The target was an ABM domain-containing protein from the Terrabacteria group, possibly a single domain of it: MLARVARYEVDSDRIGEAVTAFGEAAKEIEELEGFAGGYVLVDHEDGRTMTLTLWENFAALENSERSAGKLRREAASSVGGTVLSVEKFEIAQELTARSSRV

The starting binder was an 86-residue miniprotein: MSEKARKAVEKFLAIFRKLRKKKKNGEEVSDEEYKKFFYAESAAKKALRKAGFNVFREDVEAPEGVDPLSYRAVKDARKLLGIPEQ

Computed backbone of the complex, before any changes:
């Protein structure tokens, strides 16, 4: 399983708009072959936001980038934000909650 | 630049050219081939970062069918090796 992590800068008074814009982009991204989940992360005091998307295999990660990149840039631009960085990772280990009562 | 770093960058470009040729020819690329490309890209990016390139920026236009994140690294690799852009 692979991950793509994108970091954004958005004015702190527009974070809610950014979450909405990233959510709309996600509707298209989740249709892509091999999409395996994701998260939109925020710091409510600071406009540093992050998207984390998960992909089943290397082909899915690679083949998704053209569409994901376009959607990411459009979503950020729509709220006056910018894409700061995008990185690709292999998932080495999945950590799960065990102690709370599973 | 170390010999190992130079080899990593050259290998990345060779694999990139091979994959791009397959895609242009309408051939399917296997997951194993994408895996090899992923690891080659990672090794090349390490060498490029040490040489002063910012390889994580999304600031290039890539040719059709080419991952822009990978293409940033391709452009930086060509510059490092003194190879003319196509």
């Amino acid at each position: 399983m692979l991950a793509r992590v994108a970091r954004y800068e958005v004015d702190s008074d527009r974070i809610g708009e950014a979450v909405t814009a990233f959510g709309e982009a996600a509707k298209e991204i989740e249709e892509l072959e091999g999409f395996a989940g994701g998260y939109v992360l925020v710091d409510h005091e600071d406009g540093r936001t992050m998207t984390l998307t998960l992909w089943e295999n290397f082909a899915a990660l690679e083949n998704s980038e053209r569409s994901a990149g376009k959607l990411r840039r459009e979503a950020a631009s729509s709220v006056g934000g910018t894409v700061l960085s995008v990185e690709k990772f292999e998932i080495a280990q999945e950590l799960t909650a065990r102690s709370s009562r599973v | 630049m170390s010999e190992k770093a130079r080899k990593a960058v050259e290998k990345f470009l060779a694999i990139f050219r091979k994959l791009r040729k397959k895609k242009k020819n309408g051939e399917e690329v296997s997951d194993e081939e994408y895996k090899k490309f992923f690891y080659a890209e990672s090794a090349a990016k390490k060498a490029l970062r040490k040489a002063g390139f910012n390889v994580f920026r999304e600031d290039v236009e890539a040719p059709e069918g080419v991952d822009p994140l990978s293409y940033r690294a391709v452009k930086d690799a060509r510059k490092l090796l003194g190879i003319p852009e196509q």

The site on the target spanned a helical region, from Phe58 to Arg73, and a strand, from Val83 to Glu90. It mixed nonpolar side chains (Phe58, Leu61, Val86) with acidic (Glu62, Glu65, Glu87, Glu90) and basic ones (Arg72, Arg73, Lys88). The binder met it with its second helix, the following loop and its third helix. All structures and outcomes here were computed by a model, and none was measured in a laboratory.

Introducing F37D, E41R, E58R and L69I into the starting binder greatly decreased its predicted affinity. Binder Phe37 had rested against target Glu62, while binder Glu41 had paired with target Lys88 and binder Glu58 with target Arg72 and Arg73. None of their replacements held a steady contact, and Ile69 kept only target Val86. Placing arginines opposite basic residues was a likely cause, although the four changes were not separated.

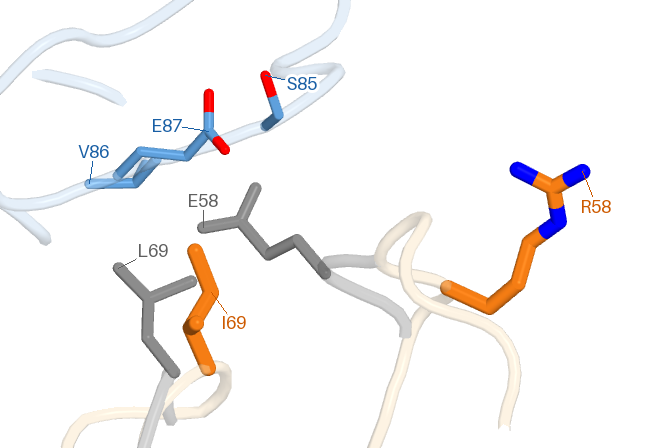
E58R and L69I near target Ser85, Val86 and Glu87, with the old binder laid onto the new pose (old side chains gray, new ones orange, target residues blue). In every panel, a dashed line is a polar contact in that particular model; the discussion ignores those that don't recur across predictions.

When F56D and D67S were introduced into the starting binder's loop, the modelled complex was tighter, and this variant became the current lead. Asp56 retained the backbone hydrogen bond to target Val86, despite bringing a like charge near target Glu87. Binder Asp67 had paired with target Lys88 but also sat close to target Glu62 and Glu65. Ser67 simply packed against Glu65, so relief of repulsion may have outweighed the lost salt bridge.

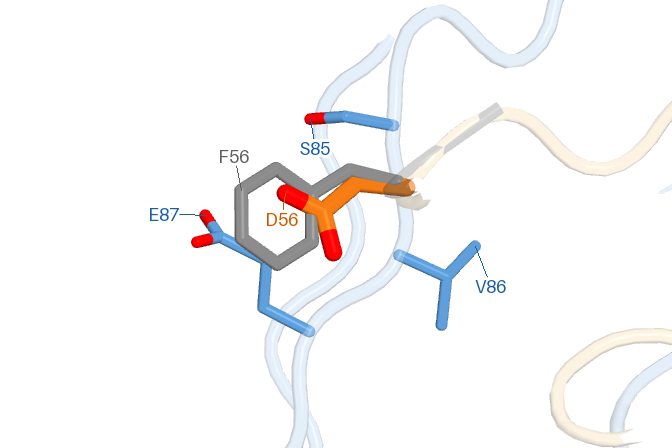
F56D beside target Ser85, Val86 and Glu87.

With E58D and S70D added, binding rose, per the model, and both were carried forward. The shorter Asp58 preserved the salt bridges to target Arg72 and Arg73. In the binder's third helix, Ser70 had only grazed target Lys88, whereas Asp70 formed a salt bridge with it. This pairing plausibly helped, even with target Glu62 nearby.

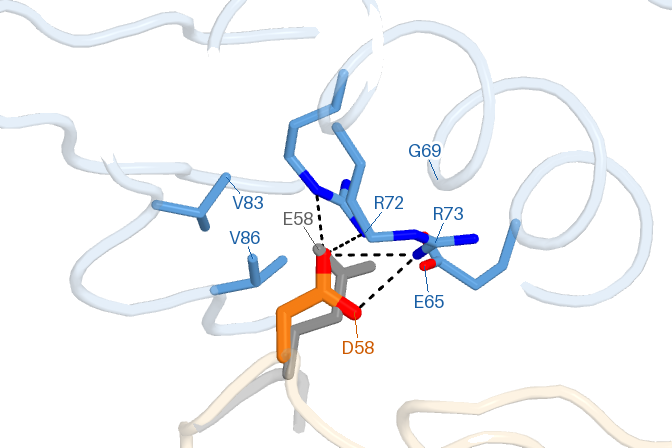
E58D among target Glu65, Arg72, Arg73 and Val86.

F38D with L69F appeared in the prediction to compromise binding severely, and the variant could not be placed reliably on the target. In the current lead, binder Phe38 lay against target Phe58, Leu61, Lys88, Phe89 and Glu90, and binder Leu69 against target Glu65 and Val86. A carboxylate would be expected to suit the largely nonpolar surroundings of position 38 poorly, though the bulkier Phe69 may also have interfered.

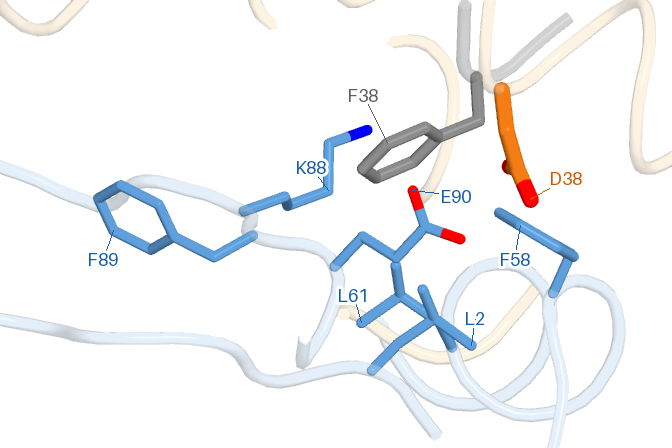
F38D near target Phe58, Leu61, Lys88 and Phe89, with the variant laid onto the earlier design's pose.

Introducing K23R and Y34E decreased predicted affinity. Binder Tyr34 had packed against target Phe58, Ala59 and Glu62 and hydrogen-bonded to target Asn63. Glu34 kept the packing but lost that bond and put a negative charge beside Glu62. Binder Arg23, replacing a lysine at the fringe of the site, approached target Arg66. Either like-charge pair could have contributed.

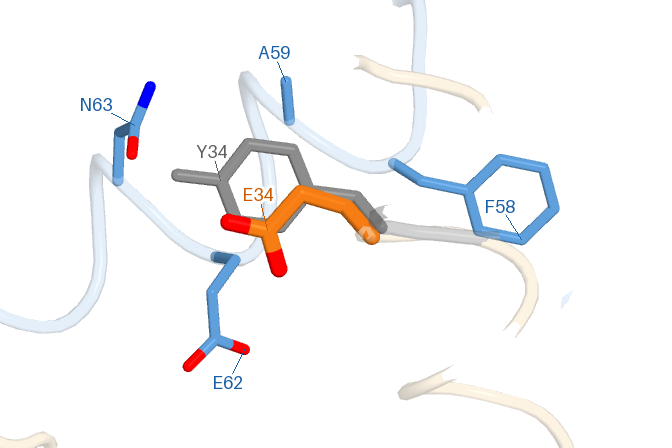
Y34E beside target Phe58, Ala59, Glu62 and Asn63.

When F38L, Y39N, E41K and L69Y were introduced, the computed complex was far weaker, with no dependable binding mode. The replacements removed the binder's Phe38 ring, the Tyr39 side chain that had hydrogen-bonded to target Glu90, and the Glu41 charge that had complemented target Lys88. They also enlarged residue 69. Their individual effects could not be resolved.

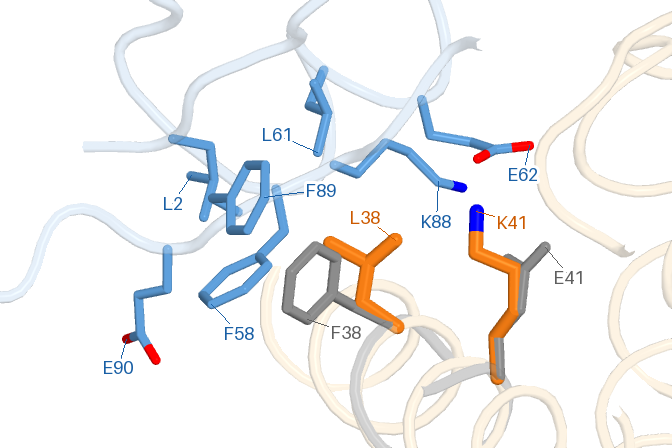
F38L and E41K near target Phe58, Leu61 and Lys88, with the variant laid onto the earlier design's pose.

With R49K and D58S, modelled binding dropped sharply. Binder Arg49 had made only glancing contact with target Glu87, and Lys49 made no steady contact. Binder Ser58 merely brushed target Val83 and Val86, without the salt bridges that Asp58 had made to target Arg72 and Arg73. Their loss was the likelier explanation, since a neutral serine cannot offset two adjacent positive charges.

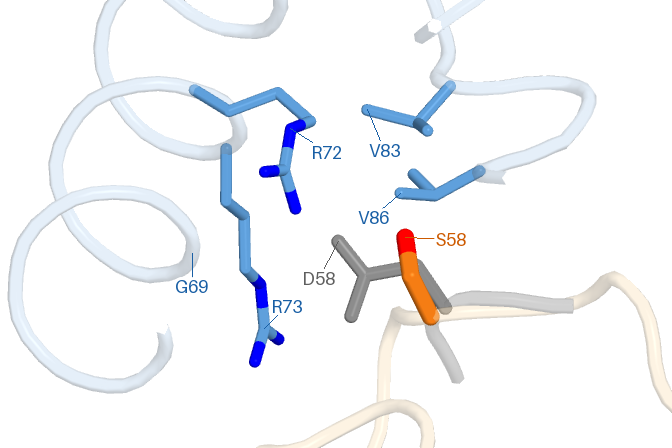
D58S near target Arg72, Arg73, Val83 and Val86.

The combination of F38M, E41W, D56W and G65E was predicted to impair binding greatly, and the model found no convincing arrangement of the two proteins. The binder's Phe38 ring gave way to a flexible chain, and Trp41 could not replace the salt bridge to target Lys88. The loop also gained bulk at position 56, by the target strand, and at position 65, near target Arg66. Any of these might have disturbed the fit.

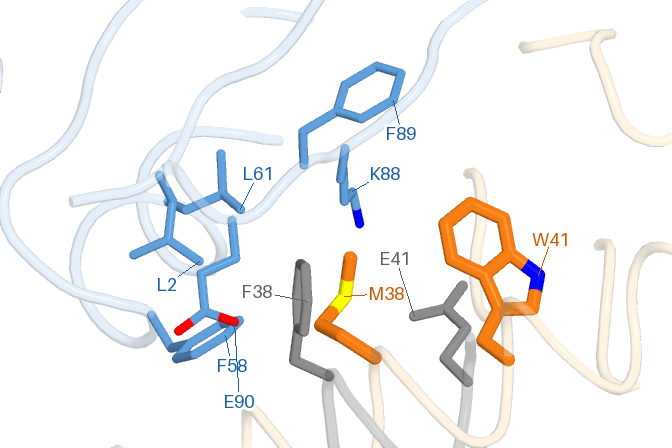
F38M and E41W near target Phe58, Leu61, Lys88 and Glu90.

Introducing E28K and K79E left predicted affinity essentially unchanged, and the current lead was retained. Neither binder position, one in a loop and one in the third helix, engaged the target steadily before or after. Charge reversals away from the interface thus seemed to matter little in this pairing.

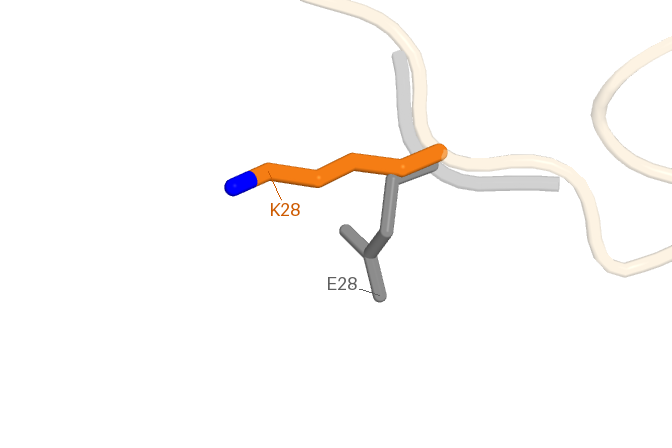
E28K, with no target residue close enough to be drawn.

When K35R, F37Y, F38W and R49K were introduced, the modelled complex was much weaker. Binder Arg35 packed on target Phe58 as the lysine had, Tyr37 lay against target Glu62, and Lys49 remained peripheral. Binder Trp38 kept most of the phenylalanine's partners but no longer reached target Leu61. The larger ring may have fitted less well, but these modest contact changes did not fully explain so large a loss.

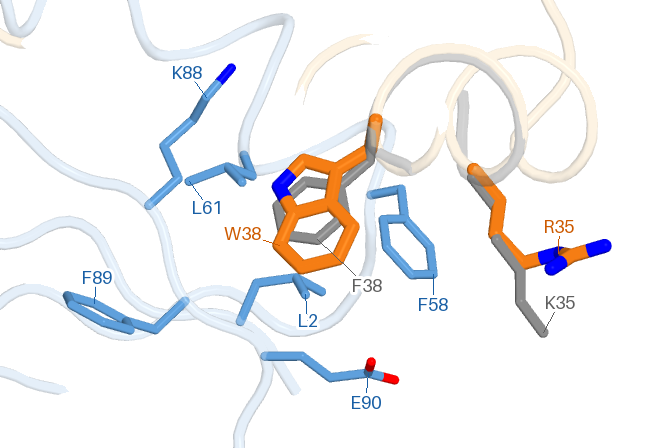
F38W and K35R near target Phe58, Leu61, Lys88 and Phe89.

With K35Q, Y39E, S67D and D70E, binding fell steeply, per the model. Binder Gln35 still rested on target Phe58, but Glu39 lost the tyrosine's hydrogen bond to target Glu90. Binder Asp67 restored a like charge beside target Glu65, and Glu70 stayed near target Glu62 without pairing with Lys88. Added negative charge facing acidic parts of the target was a plausible liability.

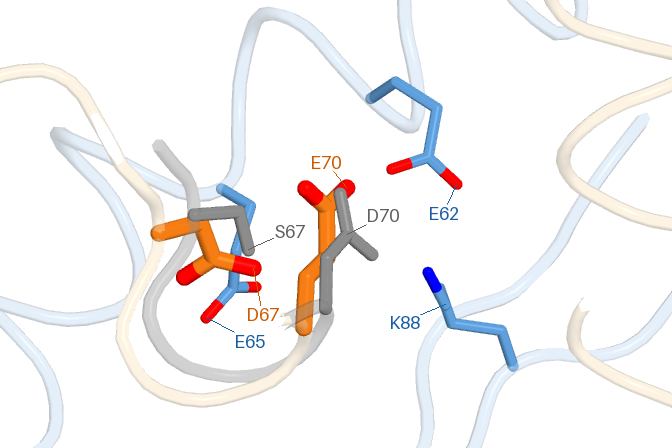
S67D and D70E near target Glu62, Glu65 and Lys88.

D31G with L69W appeared to weaken computed binding greatly. Binder Asp31 had packed on target Asn57 and Phe58 and hydrogen-bonded to the backbone of Phe58 and Ala59, as aspartates often do when capping the start of a helix. Gly31 could offer no such cap. Binder Trp69 extended the leucine's contacts to target Gly69 and Arg72, but the broader contact either did not compensate or was itself a poor fit.

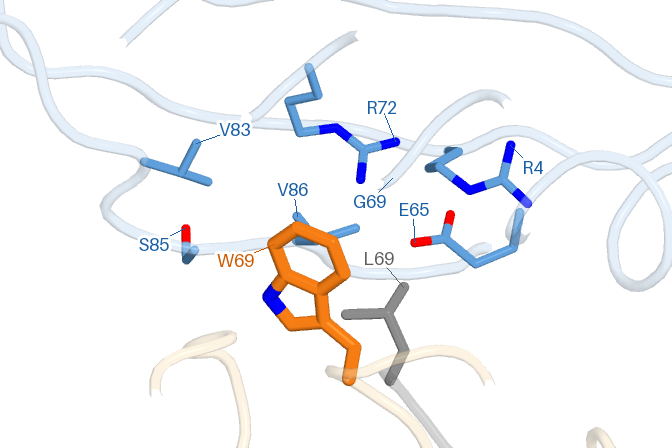
L69W among target Glu65, Gly69, Arg72 and Val86.

Introducing L69S and D70E decreased predicted affinity. Binder Ser69 still touched target Val86 but no longer Glu65, while binder Glu70 in this variant kept its salt bridge to target Lys88. Reduced nonpolar packing at position 69 was therefore the more apparent cause, though a cost from the longer acid was not excluded.

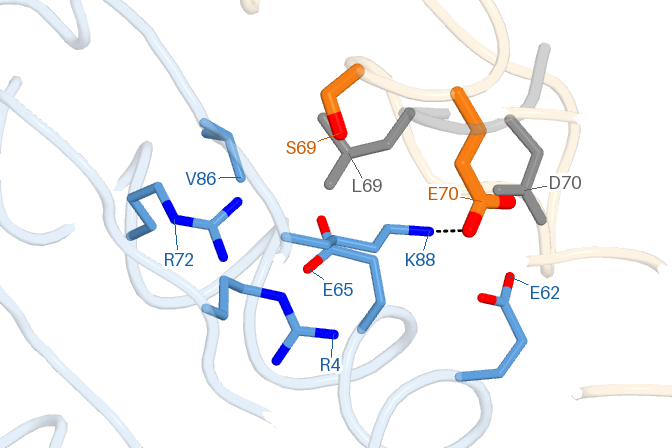
L69S and D70E near target Glu62, Glu65, Val86 and Lys88.

When K23M, F38L, D56L and L69I were introduced, the predicted complex was far weaker. Binder Met23 had no steady partner, Leu56 kept the backbone bond to target Val86, and Ile69 retained the leucine's contacts while adding target Lys88. The clearest loss was at binder Leu38, which still met target Phe58, Leu61 and Lys88 but not Phe89 or Glu90. This suggested that the position needed the reach of a phenylalanine as well as its nonpolar character.

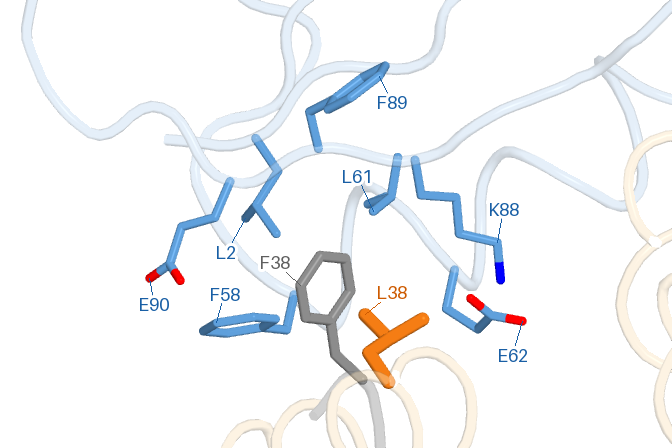
F38L near target Phe58, Leu61, Lys88, Phe89 and Glu90.

With D31L and D70K, modelled binding dropped. Binder Leu31 packed on target Asn57 and Ala59 but could not make the aspartate's hydrogen bonds to the target backbone. Binder Lys70 formed a salt bridge with target Glu62 in place of the one Asp70 had made with Lys88. The new ion pair apparently did not make up for what was lost.

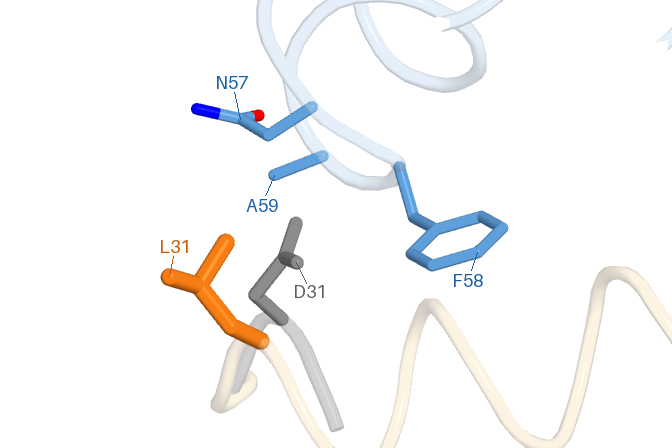
D31L beside target Asn57, Phe58 and Ala59.

S42Q, N54D, A73V and K79E together appeared to boost binding in the model, and all were retained. In the binder's second helix, Ser42 had made no steady contact, whereas the longer Gln42 hydrogen-bonded to the backbone of target Lys88. The other three positions stayed out of steady contact, and binder Ser67 lost its packing on target Glu65. The new bond was the most direct explanation, although indirect effects of the other replacements remained possible.

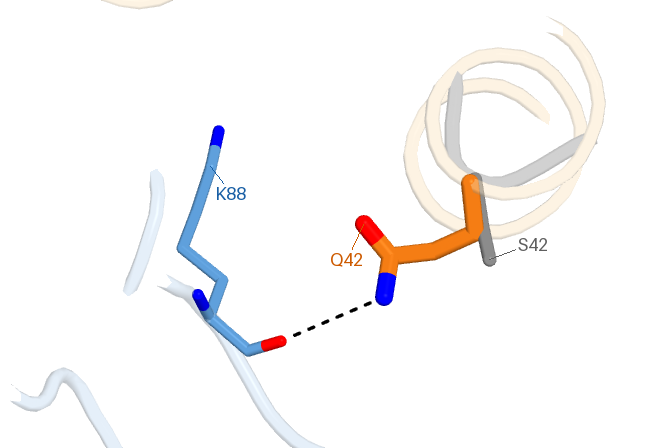
S42Q beside target Lys88.

That variant was the best design overall, carrying S42Q, N54D, F56D, E58D, S67 in place of Asp67, S70D, A73V and K79E. It had a confidently modelled interface and was predicted to bind far better than the starting binder.

Its sequence was: MSEKARKAVEKFLAIFRKLRKKKKNGEEVSDEEYKKFFYAEQAAKKALRKAGFDVDRDDVEAPEGVSPLDYRVVKDARELLGIPEQ

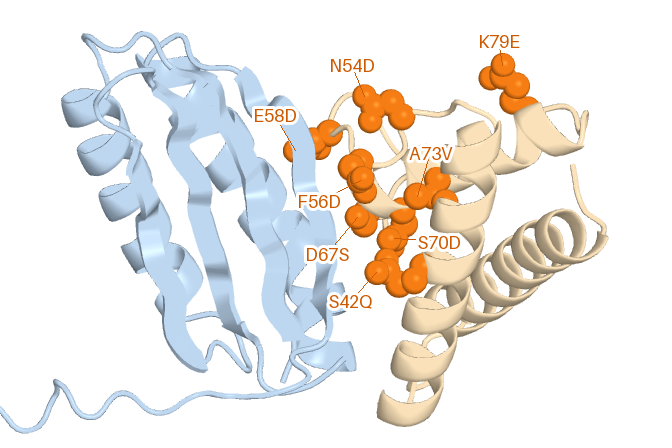
The whole final complex, with the target in pale blue, the binder in pale orange and the side chains that differ from the start as orange spheres.

The predictions favored phenylalanine at binder position 38, spanning target Phe58, Leu61 and Lys88 to Glu90, and leucine at position 69, against target Glu65 and Val86. Every variant that altered either fared worse, though always alongside other changes. They also favored acids facing the target's basic residues: binder Asp58 opposite Arg72 and Arg73, and binder Glu41 and Asp70 at Lys88. Hydrogen bonds completed the interface, with binder Asp31, Gln42 and the main chain of residue 56 engaging the target backbone, and binder Tyr34 and Tyr39 reaching target Asn63 and Glu90. The modelled results argued against basic side chains at binder positions 41, 58 and 70, against losing the cap at position 31, and against acids at positions 34, 39 and 67, where they faced target glutamates.